# Substitutions in a minibinder directed at a DUF86 domain-containing protein

The target is a DUF86 domain-containing protein from Gammaproteobacteria.

Target sequence: MSISISKASVFIEELLAVIEDVYWECTTMEMKNLCFNAVRLLQTELTELTKVSVQDHHYDYEIIAYQDNTVLETLNQLGHMLTDCVLRTQTKNTLHPLLKQAQQVFAQK

Starting minibinder: RDFFRRLGRRRRTARRRIKRMIIFLLQFLENNDDDDDPDVDEFFEDQIAVLKALIEDDDDGDEELKDALDELEEAYERYRA

A model of the two together, with the target as the first chain:
Amino acid sequence: MSISISKASVFIEELLAVIEDVYWECTTMEMKNLCFNAVRLLQTELTELTKVSVQDHHYDYEIIAYQDNTVLETLNQLGHMLTDCVLRTQTKNTLHPLLKQAQQVFAQK
Amino acid sequence: RDFFRRLGRRRRTARRRIKRMIIFLLQFLENNDDDDDPDVDEFFEDQIAVLKALIEDDDDGDEELKDALDELEEAYERYRA
């Protein structure tokens, strides 16, 4: 079951905000690069969504900018590497459920 | 019912999103003076073009956003050089 474009836009903004927090809280360049790549992919997708007419935002969301699992693969790598980064508890608690939800939001089928 | 209220909220959300993204990109450029990555270059060029279009469509003349975008363009040109 998919969500509307309107809800997906809100979700992507929320996910972007938390991943930006991760970028600042982590000190390893490997994690910072992974966070930046995630931000790049999500911001590109969000930019495509802003091109959709507001009247069409009630339609079901499907990923626009990427035809493969690149977004999900990047988010999975980020989730795997979280143990290499000292994060504030609030950031971890906000990020984990969003990463879980992303599996459904960005699913192709 | 509250069309004007909804429209105002969307423009504030868009401006906040634009400002947040510019700040993040500036900080990335300050922390990474490394190798060219063509995917990163393409991303910056695309986002700067989109940000210009969004700010030009904003007839309210938000000077803070225009200044931030100018700063981003200068930082990106330095990063590319």

All structures and effects described here are computed predictions about the binding interface, not measurements.

Step 1. The substitution p.Asp39Asn removes a charge from binder helix 3, where the aspartate only grazes target Arg40. In this variant, the binder's predicted hold on the target is weaker, and the starting design remains the template. No reliable pose emerges, although a lost attraction to the arginine is a possible cause.

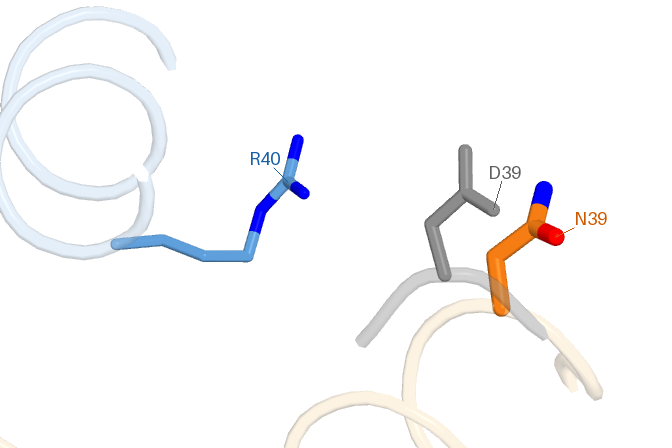
The p.Asp39Asn variant overlaid on the earlier pose near target Arg40, with the old side chain gray, the new one orange and target residues blue. Dashes in these pictures mark polar contacts in a single prediction; only those that persist from model to model count as bonds in the text.

Step 2. In p.Phe24Tyr/p.Gln27Arg, both substitutions fall in helix 2. Phe24 lies against target Glu20, Tyr23, Phe36 and Val39, while Gln27 contacts and hydrogen-bonds to target Trp24. The model suggests that the variant binds less strongly than the template, so neither substitution is kept. Its placement is uncertain, and this step cannot separate the added hydroxyl from the added charge.

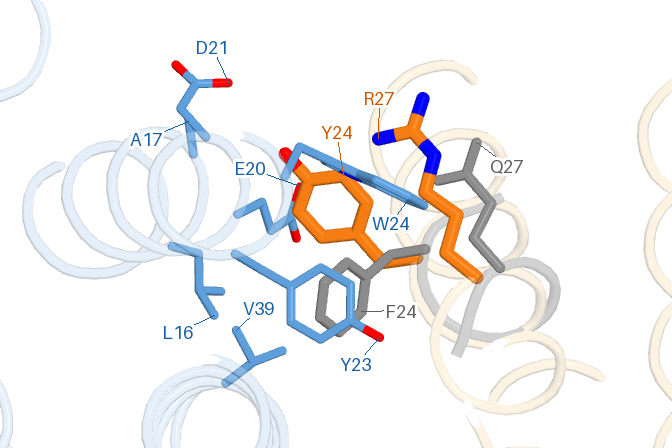
The p.Phe24Tyr/p.Gln27Arg variant overlaid on the earlier pose, with target residues including Glu20, Tyr23, Trp24 and Val39.

Step 3. The pair p.Arg10Trp/p.Gln27Lys replaces a loop arginine that has no stable partner and the glutamine bonded to target Trp24. In silico, it should raise affinity greatly, and it becomes the template. Trp10 rests on target His57, and Lys27 stays against target Trp24 without the hydrogen bond. Binder Arg17 also gains contact with target Leu16 and a hydrogen bond to target Gln43. The added contact surface may explain the gain, but neither substitution can be credited alone.

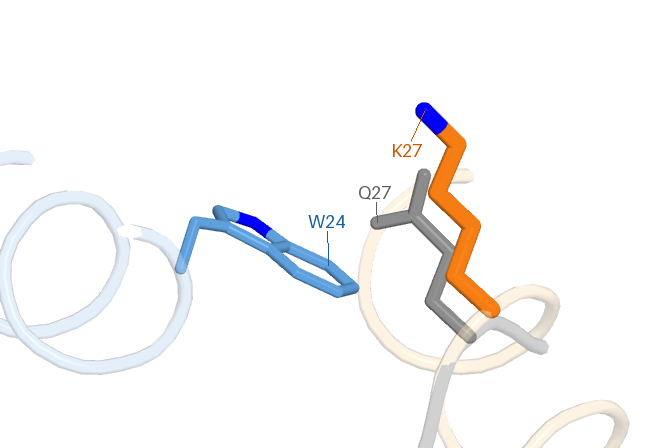
The p.Gln27Lys substitution beside target Trp24.

Step 4. The substitution p.Asn32Leu alters a binder loop residue that hydrogen-bonds to target Tyr23. Predicted binding suffers severely, and Asn32 is retained. The variant cannot be positioned with confidence. Leucine is similar in size but cannot form a side-chain hydrogen bond, so the loss may reflect that missing bond or a disturbed loop.

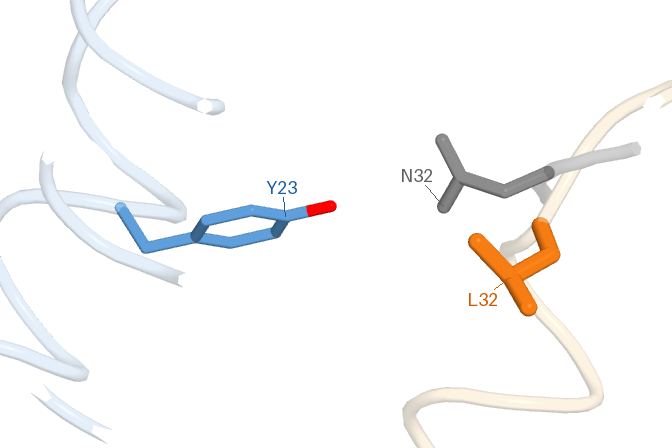
The p.Asn32Leu substitution beside target Tyr23.

Step 5. In p.Trp10His/p.Leu25Ile, the tryptophan resting on target His57 changes together with a helix 2 leucine that brushes target Phe36. Predicted affinity is heavily compromised, and the pair is discarded. No dependable pose is available to explain this. Histidine offers a smaller ring, and β-branched isoleucine suits a helix less well than leucine, so either could contribute.

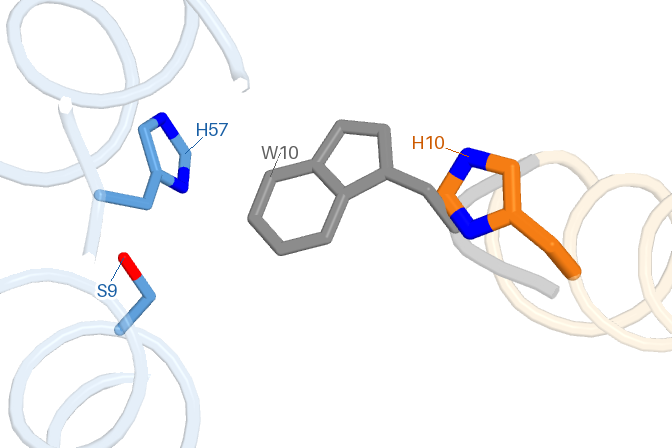
The p.Trp10His substitution overlaid on the earlier pose, near target Ser9 and His57.

Step 6. Here p.Phe24Tyr is tested alone, on a ring that now contacts target Glu20, Tyr23, Trp24, Phe36 and Val39. Under this substitution, the interface is expected to become much weaker, and the template stands. The pose is again unresolved. A hydroxyl may be hard to accommodate in this largely nonpolar site, which could also account for step 2.

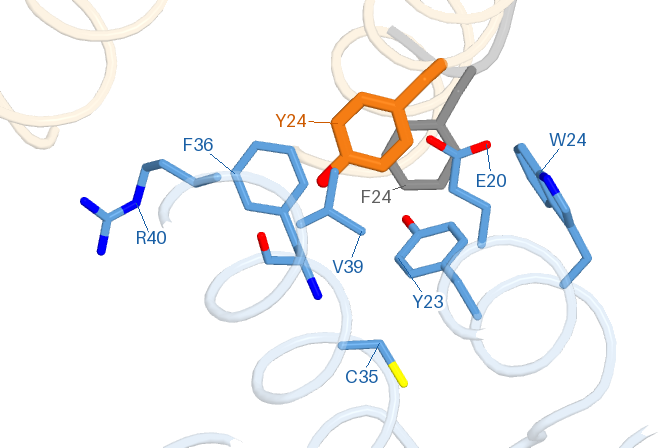
The p.Phe24Tyr variant overlaid on the earlier pose, among target residues including Glu20, Tyr23, Trp24, Phe36 and Val39.

Step 7. The substitution p.Lys27Asp shortens the side chain lying on target Trp24 and reverses its charge. The variant's modelled hold on the target is stronger, making it the new template. The pose shifts, and Asp27 contacts both target Trp24 and Tyr23, hydrogen-bonding to the latter. Binder Ile23 also reaches target Trp24, while binder Arg17 loses its links to target Leu16, Glu20 and Gln43. A short hydrogen-bond acceptor appears to suit this aromatic pair well enough to outweigh those losses.

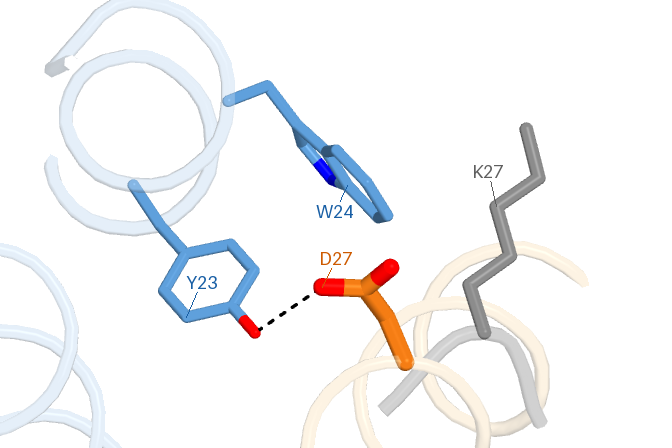
The p.Lys27Asp substitution beside target Tyr23 and Trp24.

Step 8. The substitution p.Ile22Leu exchanges isomers at a helix 2 position with no persistent target contact. The variant seems, by prediction, to bind about as strongly as the template, and Ile22 stays. Leucine likewise finds no partner, which probably explains the indifference.

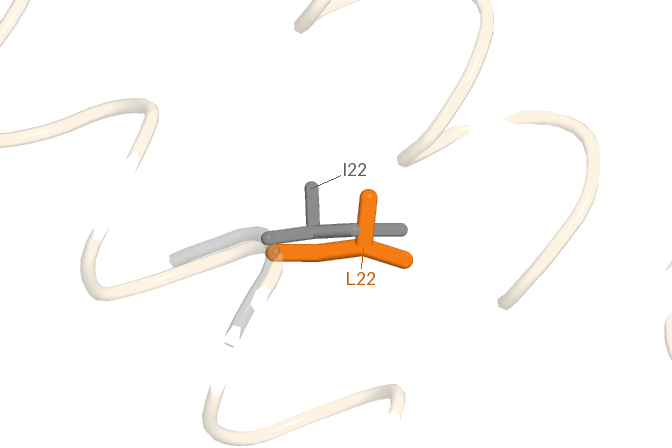
The p.Ile22Leu substitution, with no target residue near enough to draw.

Step 9. In p.Arg20Val, the helix 2 residue replaced forms salt bridges with target Glu20 and Asp21 and a hydrogen bond to the backbone of target Ala17. In silico, the substitution should lower affinity sharply, and it is not adopted. Valine only skims target Glu20, and binder Val40 loses contact with target Phe36. This acidic patch appears to need a long, positively charged partner, and valine offers neither reach nor charge.

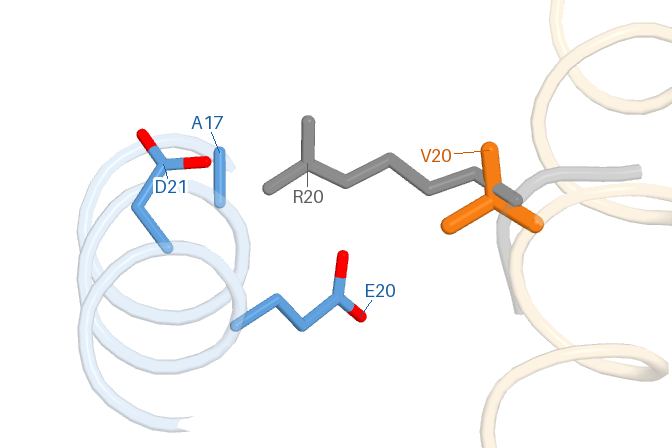
The p.Arg20Val substitution facing target Ala17, Glu20 and Asp21.

Step 10. The substitution p.Asp27Val replaces the aspartate that bonds to target Tyr23 and lies against target Trp24. Computed binding suffers, so Asp27 remains. In a shifted pose, valine touches only target Trp24, and binder Ile23 leaves that ring. Binder Phe24 gains contact with it, and binder Gln47 bonds to target Gln43, but these evidently do not compensate. As with lysine, contact with the tryptophan alone seems worth less than also engaging the tyrosine.

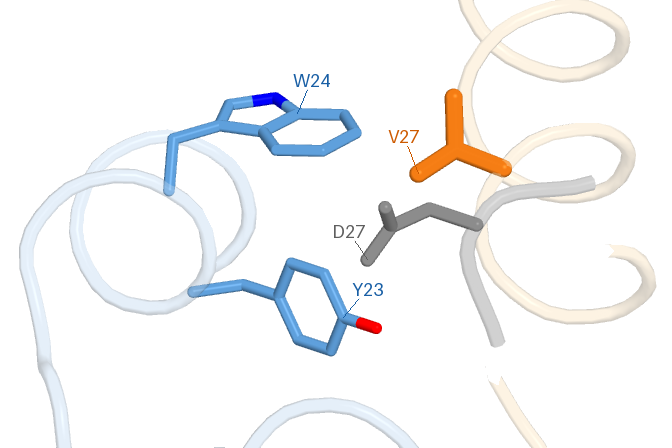
The p.Asp27Val substitution beside target Tyr23 and Trp24.

Step 11. The pair p.Phe24Leu/p.Asp36Pro changes the ring lying against target Glu20, Tyr23, Phe36 and Val39, along with a loop aspartate that has no steady partner. Predicted affinity is improved, and both substitutions enter the template. Leu24 keeps only target Glu20 and Tyr23, and Pro36 makes no lasting contact. Binder Arg17 recovers target Leu16, its salt bridge to target Glu20 and its hydrogen bond to target Gln43, while binder Phe43 leaves target Phe36. A smaller nonpolar residue may let helix 2 settle better, or proline may stiffen the loop, and the two effects cannot be separated.

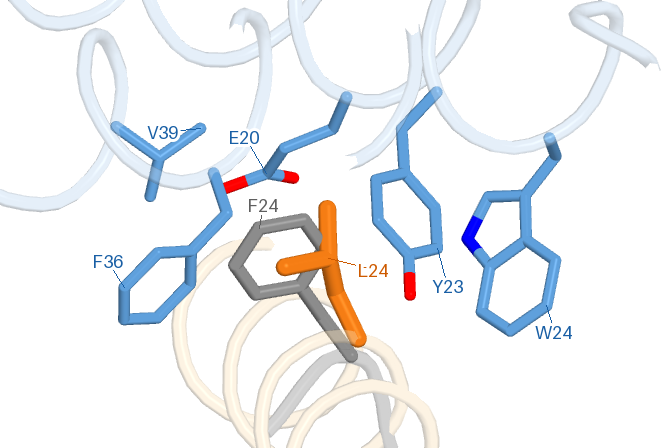
The p.Phe24Leu substitution among target Glu20, Tyr23, Trp24, Phe36 and Val39.

Step 12. The substitution p.Asp35Glu lengthens an acidic loop residue that has no regular contact with the target. The interface is expected to become neither stronger nor weaker, and the template is unchanged. Glutamate preserves the charge and also stays clear of the target. Binder Gln47 stops packing against target Gln43, apparently at little cost.

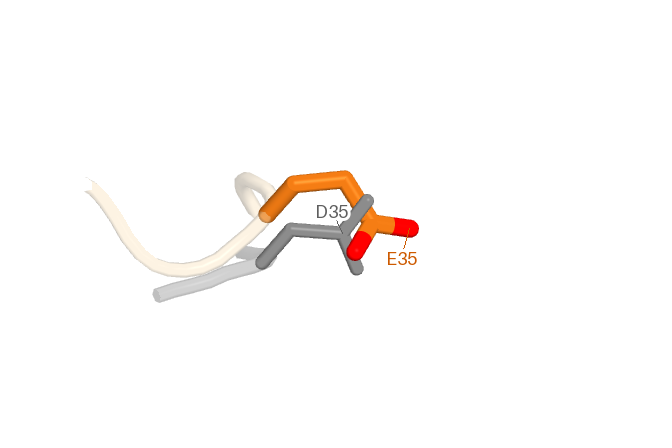
The p.Asp35Glu substitution, with no target residue close enough to show.

Step 13. In p.Leu25Asn, a polar amide replaces the helix 2 leucine that now sits against target Phe36. The binder's predicted hold is weaker, and Leu25 is kept. Asparagine scarcely reaches the ring. Although binder Phe43 regains contact there, binder Arg17 loses target Leu16, Glu20 and Gln43. The phenylalanine probably favors a nonpolar neighbor, and step 5 leaves open whether shape matters too.

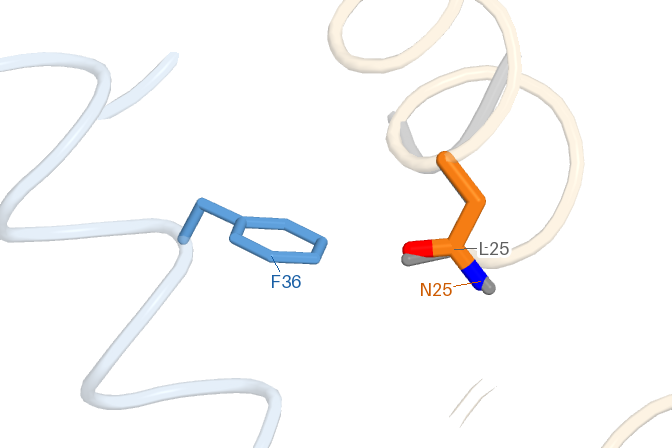
The p.Leu25Asn substitution beside target Phe36.

Step 14. The substitution p.Trp10Arg restores the original loop residue in place of a tryptophan now resting on target Thr50. The model suggests that the variant binds about as strongly as the template, which keeps Trp10. Arginine makes no stable contact, and binder Arg17, Met21 and Gln47 lose their packing against target Leu16, Val39 and Gln43, respectively. The tryptophan thus appears dispensable in this background, whatever it contributes in step 3.

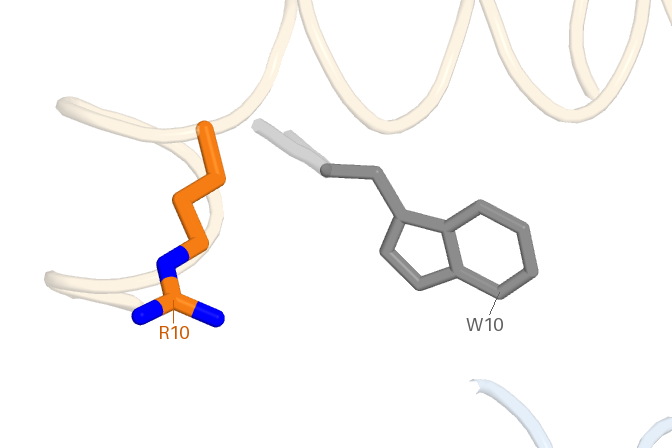
The p.Trp10Arg substitution, with the old binder overlaid on the new pose and no target residue within drawing range.

Step 15. In p.Leu7Ile/p.Trp10Arg, the same reversion of the residue on target Thr50 accompanies a change to a helix 1 leucine with no steady target contact. In silico, the pair should not appreciably alter affinity, and it is not carried forward. Neither new residue engages the target. Binder Met21 loses target Val39, and binder Gln47 loses both its packing and its hydrogen bond with target Gln43, suggesting that these contacts are expendable.

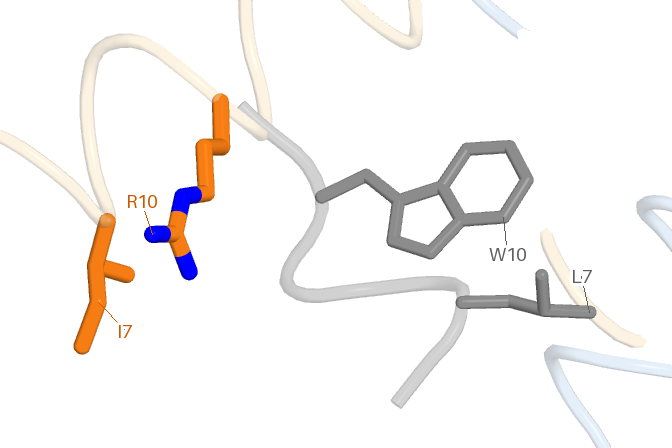
The p.Leu7Ile/p.Trp10Arg substitutions, with the old binder overlaid on the new pose and no target residue near enough to draw.

Step 16. The pair p.Phe43Tyr/p.Asp46Arg lies in helix 3, where Phe43 rests against target Arg40 and Gln43, and Asp46 lightly touches target Thr47. Predicted binding suffers, and the template is retained. Tyr43 keeps both partners and adds target Phe36, while Arg46 hydrogen-bonds to target Thr44. Binder Arg17, however, loses target Leu16, Glu20 and Gln43. The local gains may come at the expense of helix 2, though neither substitution is isolated.

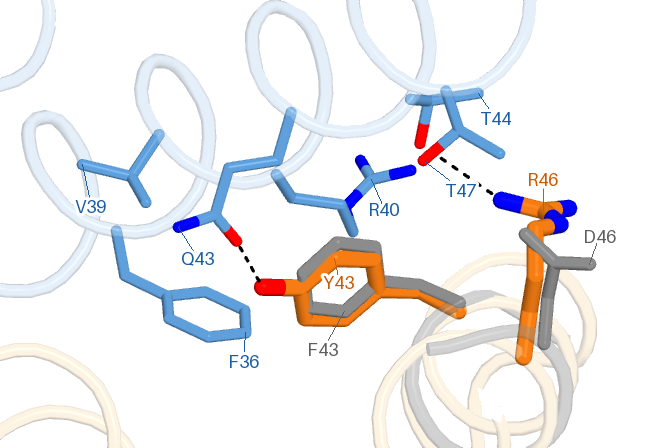
The p.Phe43Tyr/p.Asp46Arg substitutions, with target residues including Phe36, Arg40, Gln43, Thr44 and Thr47.

Step 17. In p.Phe3Met/p.Phe43Arg, two rings are replaced, one in helix 1 that grazes target Thr50 and the one lying on target Arg40 and Gln43. Predicted affinity is severely compromised, and neither substitution is kept. Met3 has no stable contact. Arg43 hydrogen-bonds to target Asn37 but presses a positive charge against target Arg40. Binder Phe28 and Gln47 gain target Asn33 and Arg40, respectively, whereas binder Arg17 and Leu24 lose target Glu20, and binder Val40 loses target Phe36. Charge repulsion is a plausible cause, although a contribution from Met3 cannot be excluded.

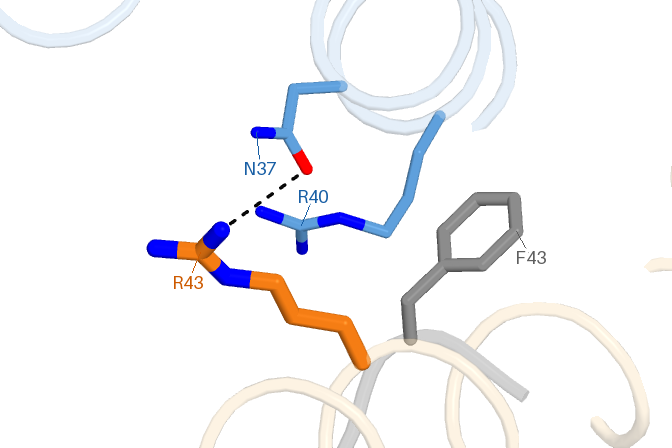
The p.Phe43Arg substitution near target Asn37 and Arg40, with the old binder overlaid on the new pose.

The best design overall is the template established in step 11, which differs from the start by p.Arg10Trp/p.Phe24Leu/p.Gln27Asp/p.Asp36Pro. Its interface is modelled with confidence, and it is predicted to bind far more strongly than the starting design.

Final minibinder: RDFFRRLGRWRRTARRRIKRMIILLLDFLENNDDDPDPDVDEFFEDQIAVLKALIEDDDDGDEELKDALDELEEAYERYRA

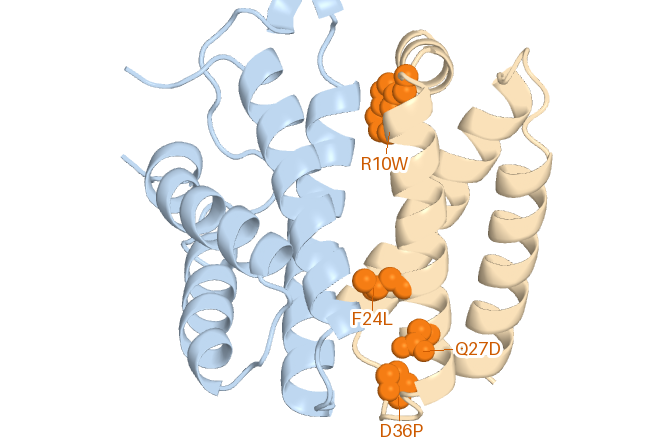
The final complex, with the target pale blue, the binder pale orange and side chains that differ from the start shown as orange spheres.

The predictions favor a binder whose helix 2 meets three features of the target. The acidic patch at target Glu20 and Asp21 calls for long, positive side chains, supplied by binder Arg17 and especially Arg20. The aromatic pair of target Tyr23 and Trp24 favors a short hydrogen-bond acceptor at binder position 27, flanked by nonpolar Ile23 and Leu24. Target Phe36 favors hydrophobic cover, provided by binder Leu25 and Phe28, with Val40 and Phe44 from helix 3. Beside target Arg40, binder position 43 fares best with phenylalanine, although its alternatives appear only in paired substitutions.

In the binder, the predictions argue against tyrosine at position 24, valine at 20 or 27, asparagine at 25 and probably a positive charge at 43. They also favor retaining Asn32 and Asp39, though the structural reasons are uncertain. Positions 7, 22 and 35 tolerate conservative substitutions, and position 10 accepts either tryptophan or arginine in the final background.